# Mutating a nanobody against a bacterial MarR regulator

The starting design was a 114-residue nanobody (VHH) modelled against a bacterial DNA-binding transcriptional regulator of the MarR family. Every structure and binding outcome here came from computation, with no experiment behind it.

Target sequence: MTAQITYNECIVFLLAKANQKAQKNLKKRMKSFGLTTVQGLILGAIYEDNGLTASEIGQRLVLDNATVSGVLDRLIDGGWITKKSDENDRRVQRILLTEQANASIVNELIQVRSDANEETMNNLSLEERVLLKRLLRDLE

Starting nanobody: QVQLQESGGGLVQAGGSLRLSCAASGSISDFNFIGWYRQAPGKQREFVAISVPDKTFSAGSVKGRFTISRDNAKNTVYLQMNSLEPEDTAVYYCNVNHKGREYWGQGTQVTVSA

Residues are numbered sequentially along each chain, not by an antibody scheme.

The nanobody's CDR2 lay against target Ser32, Phe33 and Gly34 and reached the helix carrying Ile105 and Glu108. CDR1 covered target Gly78 to Trp80, along with Gln100 and Ala101, while CDR3 made backbone hydrogen bonds to target Ile76 and Asp77. The framework joined in too, with binder Arg45 forming a salt bridge to target Glu99. Both chains had a Phe33 at the interface, so it pays to keep the two apart.

Each step mutated the best design so far, called the parent.

## Step 1: F33D

Binder Phe33, in CDR1, rested against target Gly79, Trp80, Gln100 and Ala101. Owing to F33D, the predicted complex weakened. The variant could not be placed reliably, and the parent stayed. Aspartate probably gave up the ring's packing while putting a charge where water could not easily reach it.

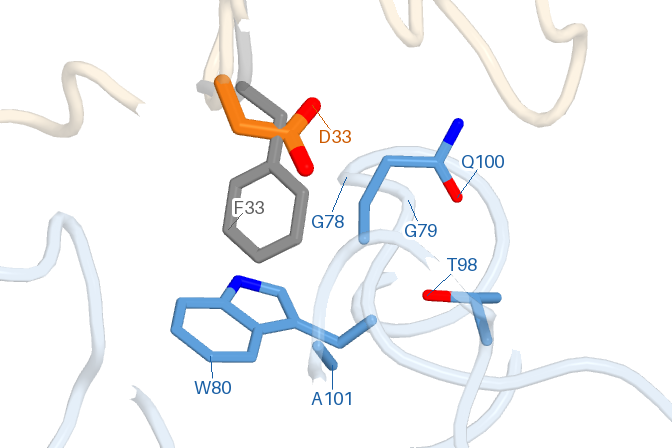
F33D laid onto the parent's pose, with the old side chain in gray, the new one in orange and target residues, including Gly79, Trp80, Gln100 and Ala101, in blue. In every panel, a dashed line is a polar contact in that particular model; only those that persist from model to model count as bonds in the text.

## Step 2: K99I

Binder Lys99, in CDR3, shared a backbone hydrogen bond with target Asp77. The K99I variant was predicted to bind about as well as the parent and was not kept. Isoleucine preserved the bond, and binder Glu102 picked up packing against target Gln100. A contact between backbones plausibly left the side chain free to vary.

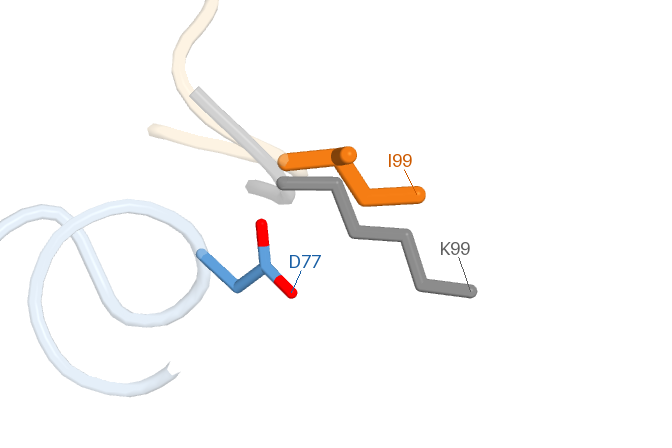
K99I beside target Asp77.

## Step 3: G100Q

Consider G100Q, at the CDR3 glycine whose backbone bonded to that of target Ile76. Relative to the parent, predicted affinity fell, so glycine stayed. No dependable pose emerged. Glycine can adopt backbone angles that strain other residues, and the loop may have needed that freedom or lacked room for a side chain.

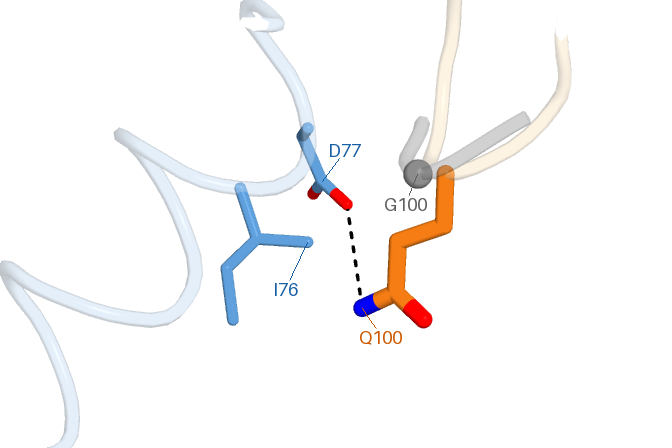
G100Q near target Ile76 and Asp77.

## Step 4: H98F

Binder His98, in CDR3, only grazed target Asp77. With H98F, the modelled complex held together much as before, and the parent was retained. Phenylalanine made the same marginal contact, suggesting that neither ring contributed much to the interface.

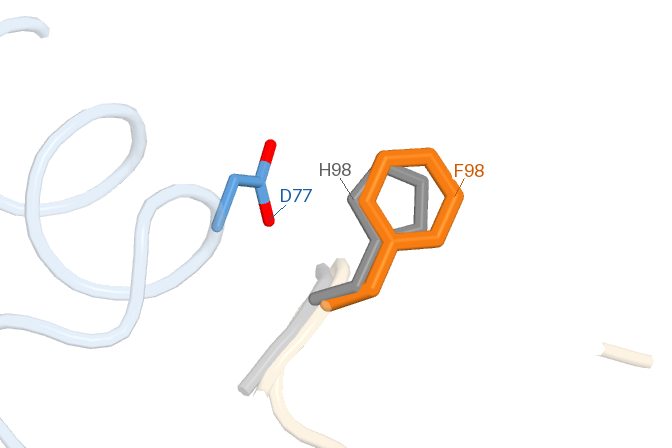
H98F next to target Asp77.

## Step 5: N97Y

Binder Asn97, also in CDR3, lay against target Gly79. The N97Y variant was expected to bind about as well as the parent and was set aside. Tyrosine reached target Gln100 as well as Gly79, but that wider reach brought no evident benefit.

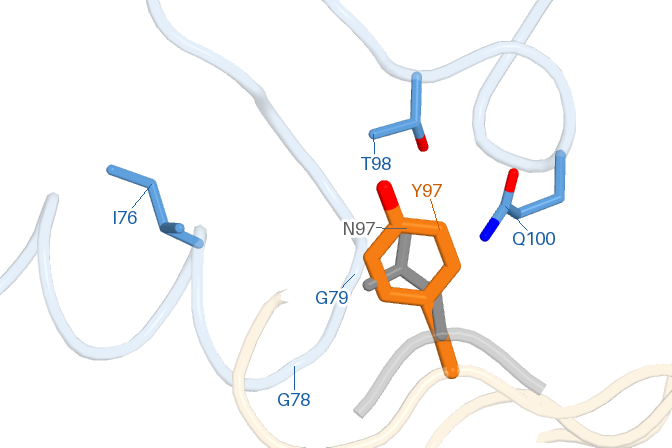
N97Y among target Ile76, Gly78, Gly79, Thr98 and Gln100.

## Step 6: K55R

Consider K55R in CDR2, where lysine touched target Ser32 and Phe33 and formed a salt bridge with Glu108. Predicted affinity rose, and this variant became the parent. Arginine kept those contacts and added a hydrogen bond to target Ser32. Its broad guanidinium group offers several hydrogen-bond donors, which likely let it engage the serine without giving up the glutamate.

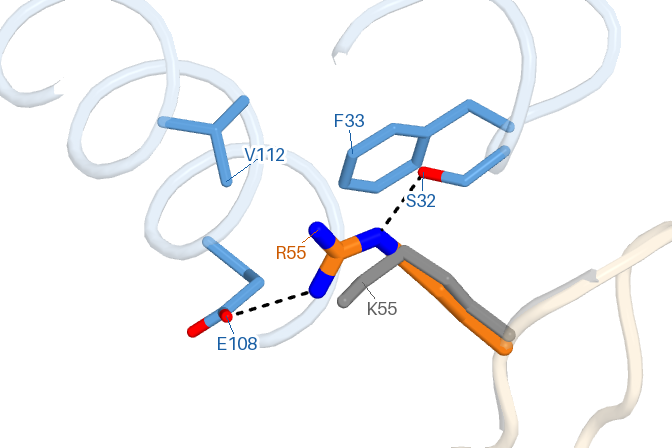
K55R with target Ser32, Phe33, Glu108 and Val112.

## Step 7: R55D

Binder Arg55 now linked target Ser32, Phe33 and Glu108. Owing to R55D, the computed complex weakened, and arginine stayed. The variant had no trustworthy pose, but chemistry suggests a reason: aspartate is much shorter, and it would face target Glu108 with a repelling charge.

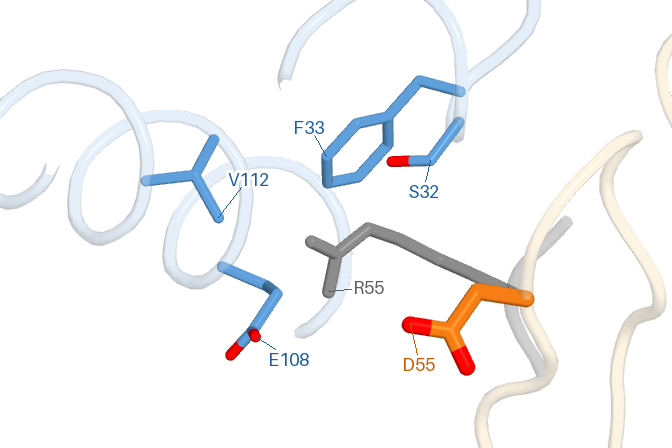
R55D laid onto the parent's pose, near target Ser32, Phe33, Glu108 and Val112.

## Step 8: F33H + V52A + P53G

Binder Phe33 covered the patch around target Trp80 and Gln100. In CDR2, Val52 and Pro53 touched target Phe33, with the proline also meeting Gly34. The F33H + V52A + P53G variant was predicted to bind far worse and was dropped. Its position on the target was uncertain. All three mutations reduced nonpolar surface, and glycine may have loosened CDR2, but the loss cannot be pinned on any one of them.

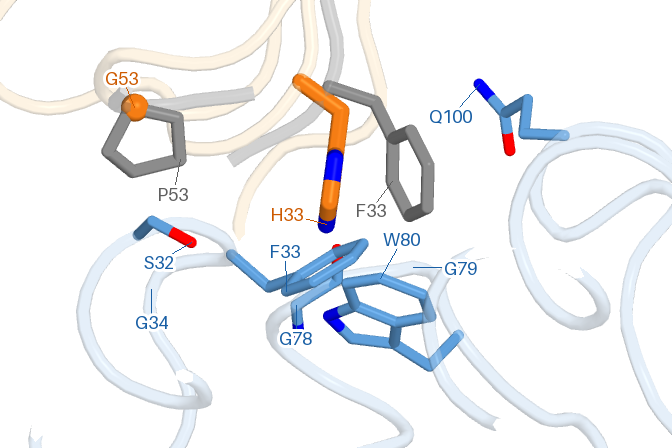
F33H and P53G laid onto the parent's pose, with target residues including Phe33, Gly34, Trp80 and Gln100.

## Step 9: N97V

Consider N97V, at the CDR3 asparagine resting on target Gly79. Relative to the parent, modelled affinity increased, and valine was carried forward alongside Arg55. It contacted target Gly79 and Gln100, while binder Glu102 no longer sat close to the like-charged target Glu99.

Tyrosine had reached the same residues in an earlier parent without a gain, so touching Gln100 is not a sufficient explanation. Compact, branched valine may have fitted better or steadied the backbone, and reduced repulsion may have helped.

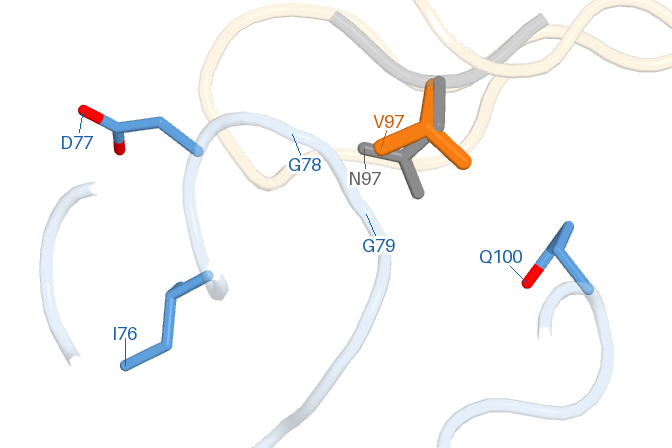
N97V with target Ile76, Asp77, Gly78, Gly79 and Gln100.

## Step 10: S29R + D54E + F57V

Binder Ser29, in CDR1, had no lasting target contact. In CDR2, Asp54 touched target Ser32 and bonded to it backbone to backbone, while Phe57 lay across target Phe33, Ile105 and Glu108. Owing to S29R + D54E + F57V, the predicted complex weakened, leaving the parent in place.

Arg29 found no steady partner, and Glu54 behaved like the aspartate. Val57 met target Ser104, Ile105 and Glu108 but missed Phe33, while binder Val52 gained contact with target Trp80 and Ile105. The lost ring was a plausible cause, though this step alone could not show it.

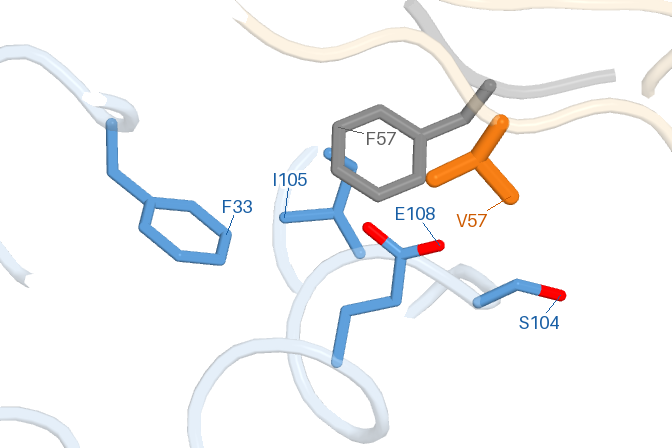
F57V, as part of the triple mutation, with target Phe33, Ser104, Ile105 and Glu108.

## Step 11: F57V

This step changed only binder Phe57, the ring spanning target Phe33, Ile105 and Glu108. The F57V variant was predicted to bind far worse and was discarded. Valine retained only Glu108, and binder Ile50 also lost touch with target Ile105. The ring seemed to hold a small hydrophobic cluster together. The milder loss in step 10 suggests that S29R, D54E or both had partly compensated.

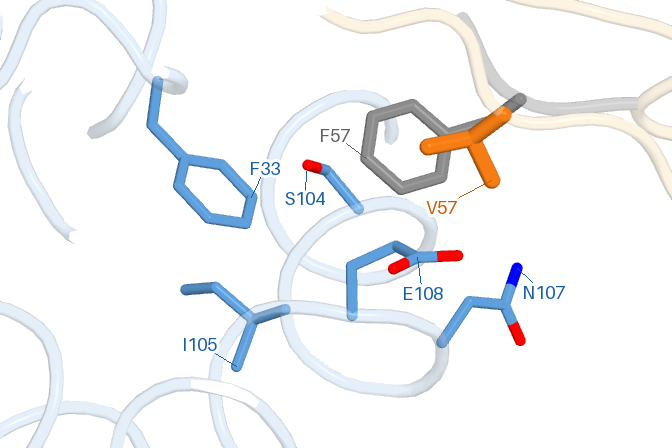
F57V alone, with target Phe33, Ser104, Ile105, Asn107 and Glu108.

## Step 12: P53A + D54E + T56I

Consider P53A + D54E + T56I, all in CDR2. Pro53 touched target Phe33 and Gly34, Asp54 held target Ser32, and Thr56 made no persistent contact. Predicted affinity went up, and all three mutations entered the parent.

Ala53 kept only target Phe33, Glu54 preserved the Ser32 contacts, and Ile56 had no steady partner. Binder Val52 shifted from target Phe33 to Trp80, binder Lys99 lost its bond to target Asp77, and binder Glu102 again approached target Glu99. These contacts do not explain the gain. The loop may have settled more favorably, but no single mutation can take the credit.

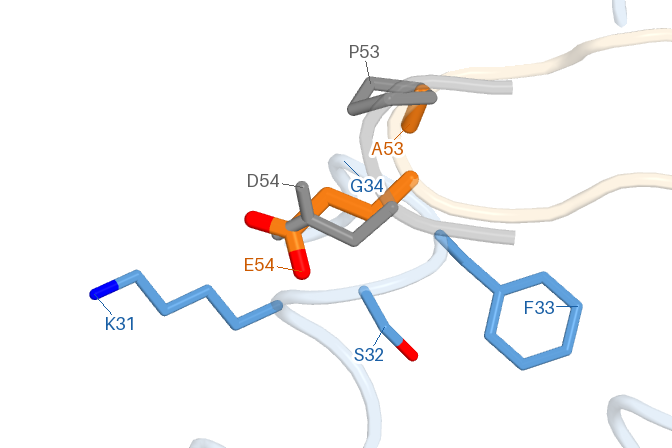
P53A and D54E beside target Lys31, Ser32, Phe33 and Gly34.

## Step 13: V52Q + R55S + V97P

Binder Val52 touched target Trp80, Arg55 engaged target Ser32, Phe33 and Glu108, and Val97 met target Gly79 and Gln100. Owing to V52Q + R55S + V97P, the modelled complex weakened, and the parent stayed.

Gln52 hydrogen-bonded to the backbone of target Phe33 and touched Trp80 and Ile105. Pro97 kept valine's partners, and binder Lys99 regained its bond to target Asp77. However, Ser55 had no stable contact, and binder Glu54 let go of target Ser32. Those losses may have outweighed the gains, although the mutations were not tested separately.

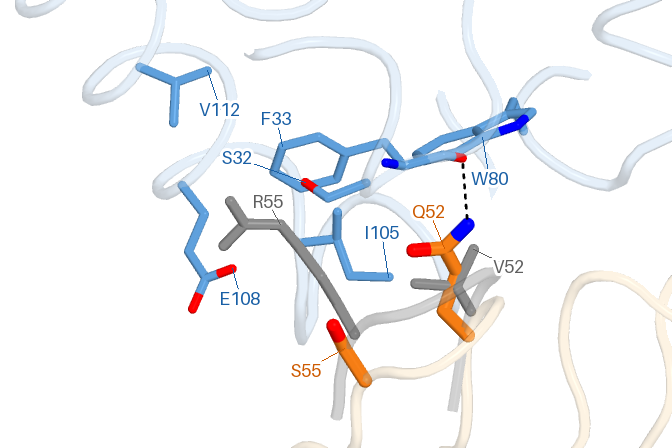
V52Q and R55S with target residues including Ser32, Phe33, Trp80, Ile105 and Glu108.

## Step 14: R55P

Here proline replaced binder Arg55, the partner of target Ser32, Phe33 and Glu108. The R55P variant was expected to bind worse and was not kept. Proline touched only target Phe33. Binder Phe33 and Val52 gained contact with target Ile105, and binder Phe57 with target Ser104, but this packing apparently could not replace the salt bridge and hydrogen bond.

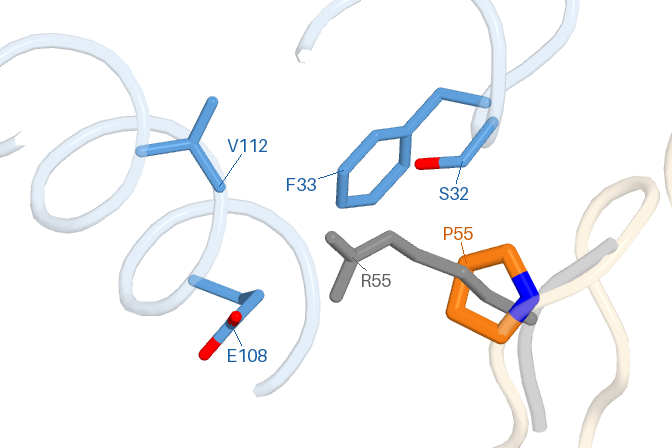
R55P near target Ser32, Phe33, Glu108 and Val112.

## Step 15: F57L

Consider F57L, which put leucine in place of the binder ring lying on target Phe33, Ile105 and Glu108. Relative to the parent, predicted affinity fell sharply, so phenylalanine stayed. Leucine touched target Ser104, Ile105 and Glu108 but, like valine, missed Phe33. Framework contacts shifted too: binder Tyr37 lost target Glu99, and binder Phe47 moved from target Asn102 to Ala103. Hydrophobicity alone seemed insufficient without the ring's reach and flat shape.

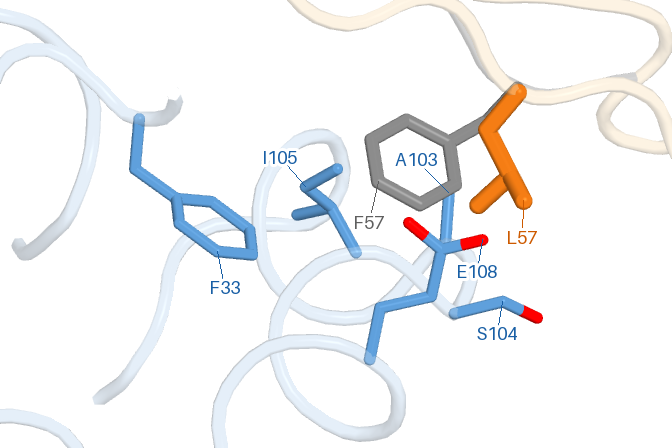
F57L with target Phe33, Ala103, Ser104, Ile105 and Glu108.

## The final design: P53A + D54E + K55R + T56I + N97V

The best design was the one made in step 12. It had a confidently modelled interface and was predicted to bind far better than the starting nanobody.

Final sequence: QVQLQESGGGLVQAGGSLRLSCAASGSISDFNFIGWYRQAPGKQREFVAISVAERIFSAGSVKGRFTISRDNAKNTVYLQMNSLEPEDTAVYYCNVVHKGREYWGQGTQVTVSA

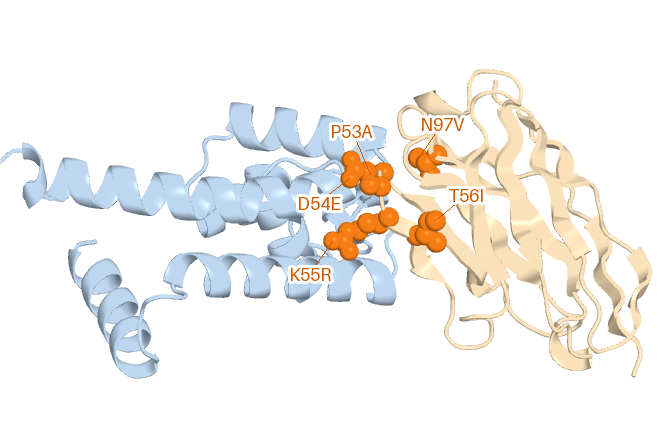
The whole final complex, with the target in pale blue, the binder in pale orange and the side chains that differ from the start as orange spheres.

## What this target wants from a binder

The predictions favored an aromatic ring at binder position 57, against target Phe33 and Ile105; valine or leucine alone cost a great deal. At binder position 55 they favored arginine, long and positive enough to pair with target Glu108 while bonding to Ser32. Lysine did less well, and aspartate and proline were also setbacks.

On the patch around target Gly79 and Gln100, the models preferred phenylalanine to aspartate at binder position 33, and compact valine to asparagine at 97. Glycine suited binder position 100 better than glutamine, while 98 and 99 tolerated the substitutions tried. Binder Ala53, Glu54 and Ile56 were favored as a set, with their individual roles unresolved.

The changes to avoid, by these predictions, were shrinking the binder's rings at 33 and 57, placing an acid opposite target Glu108, and trading the polar contacts of Arg55 for extra packing elsewhere.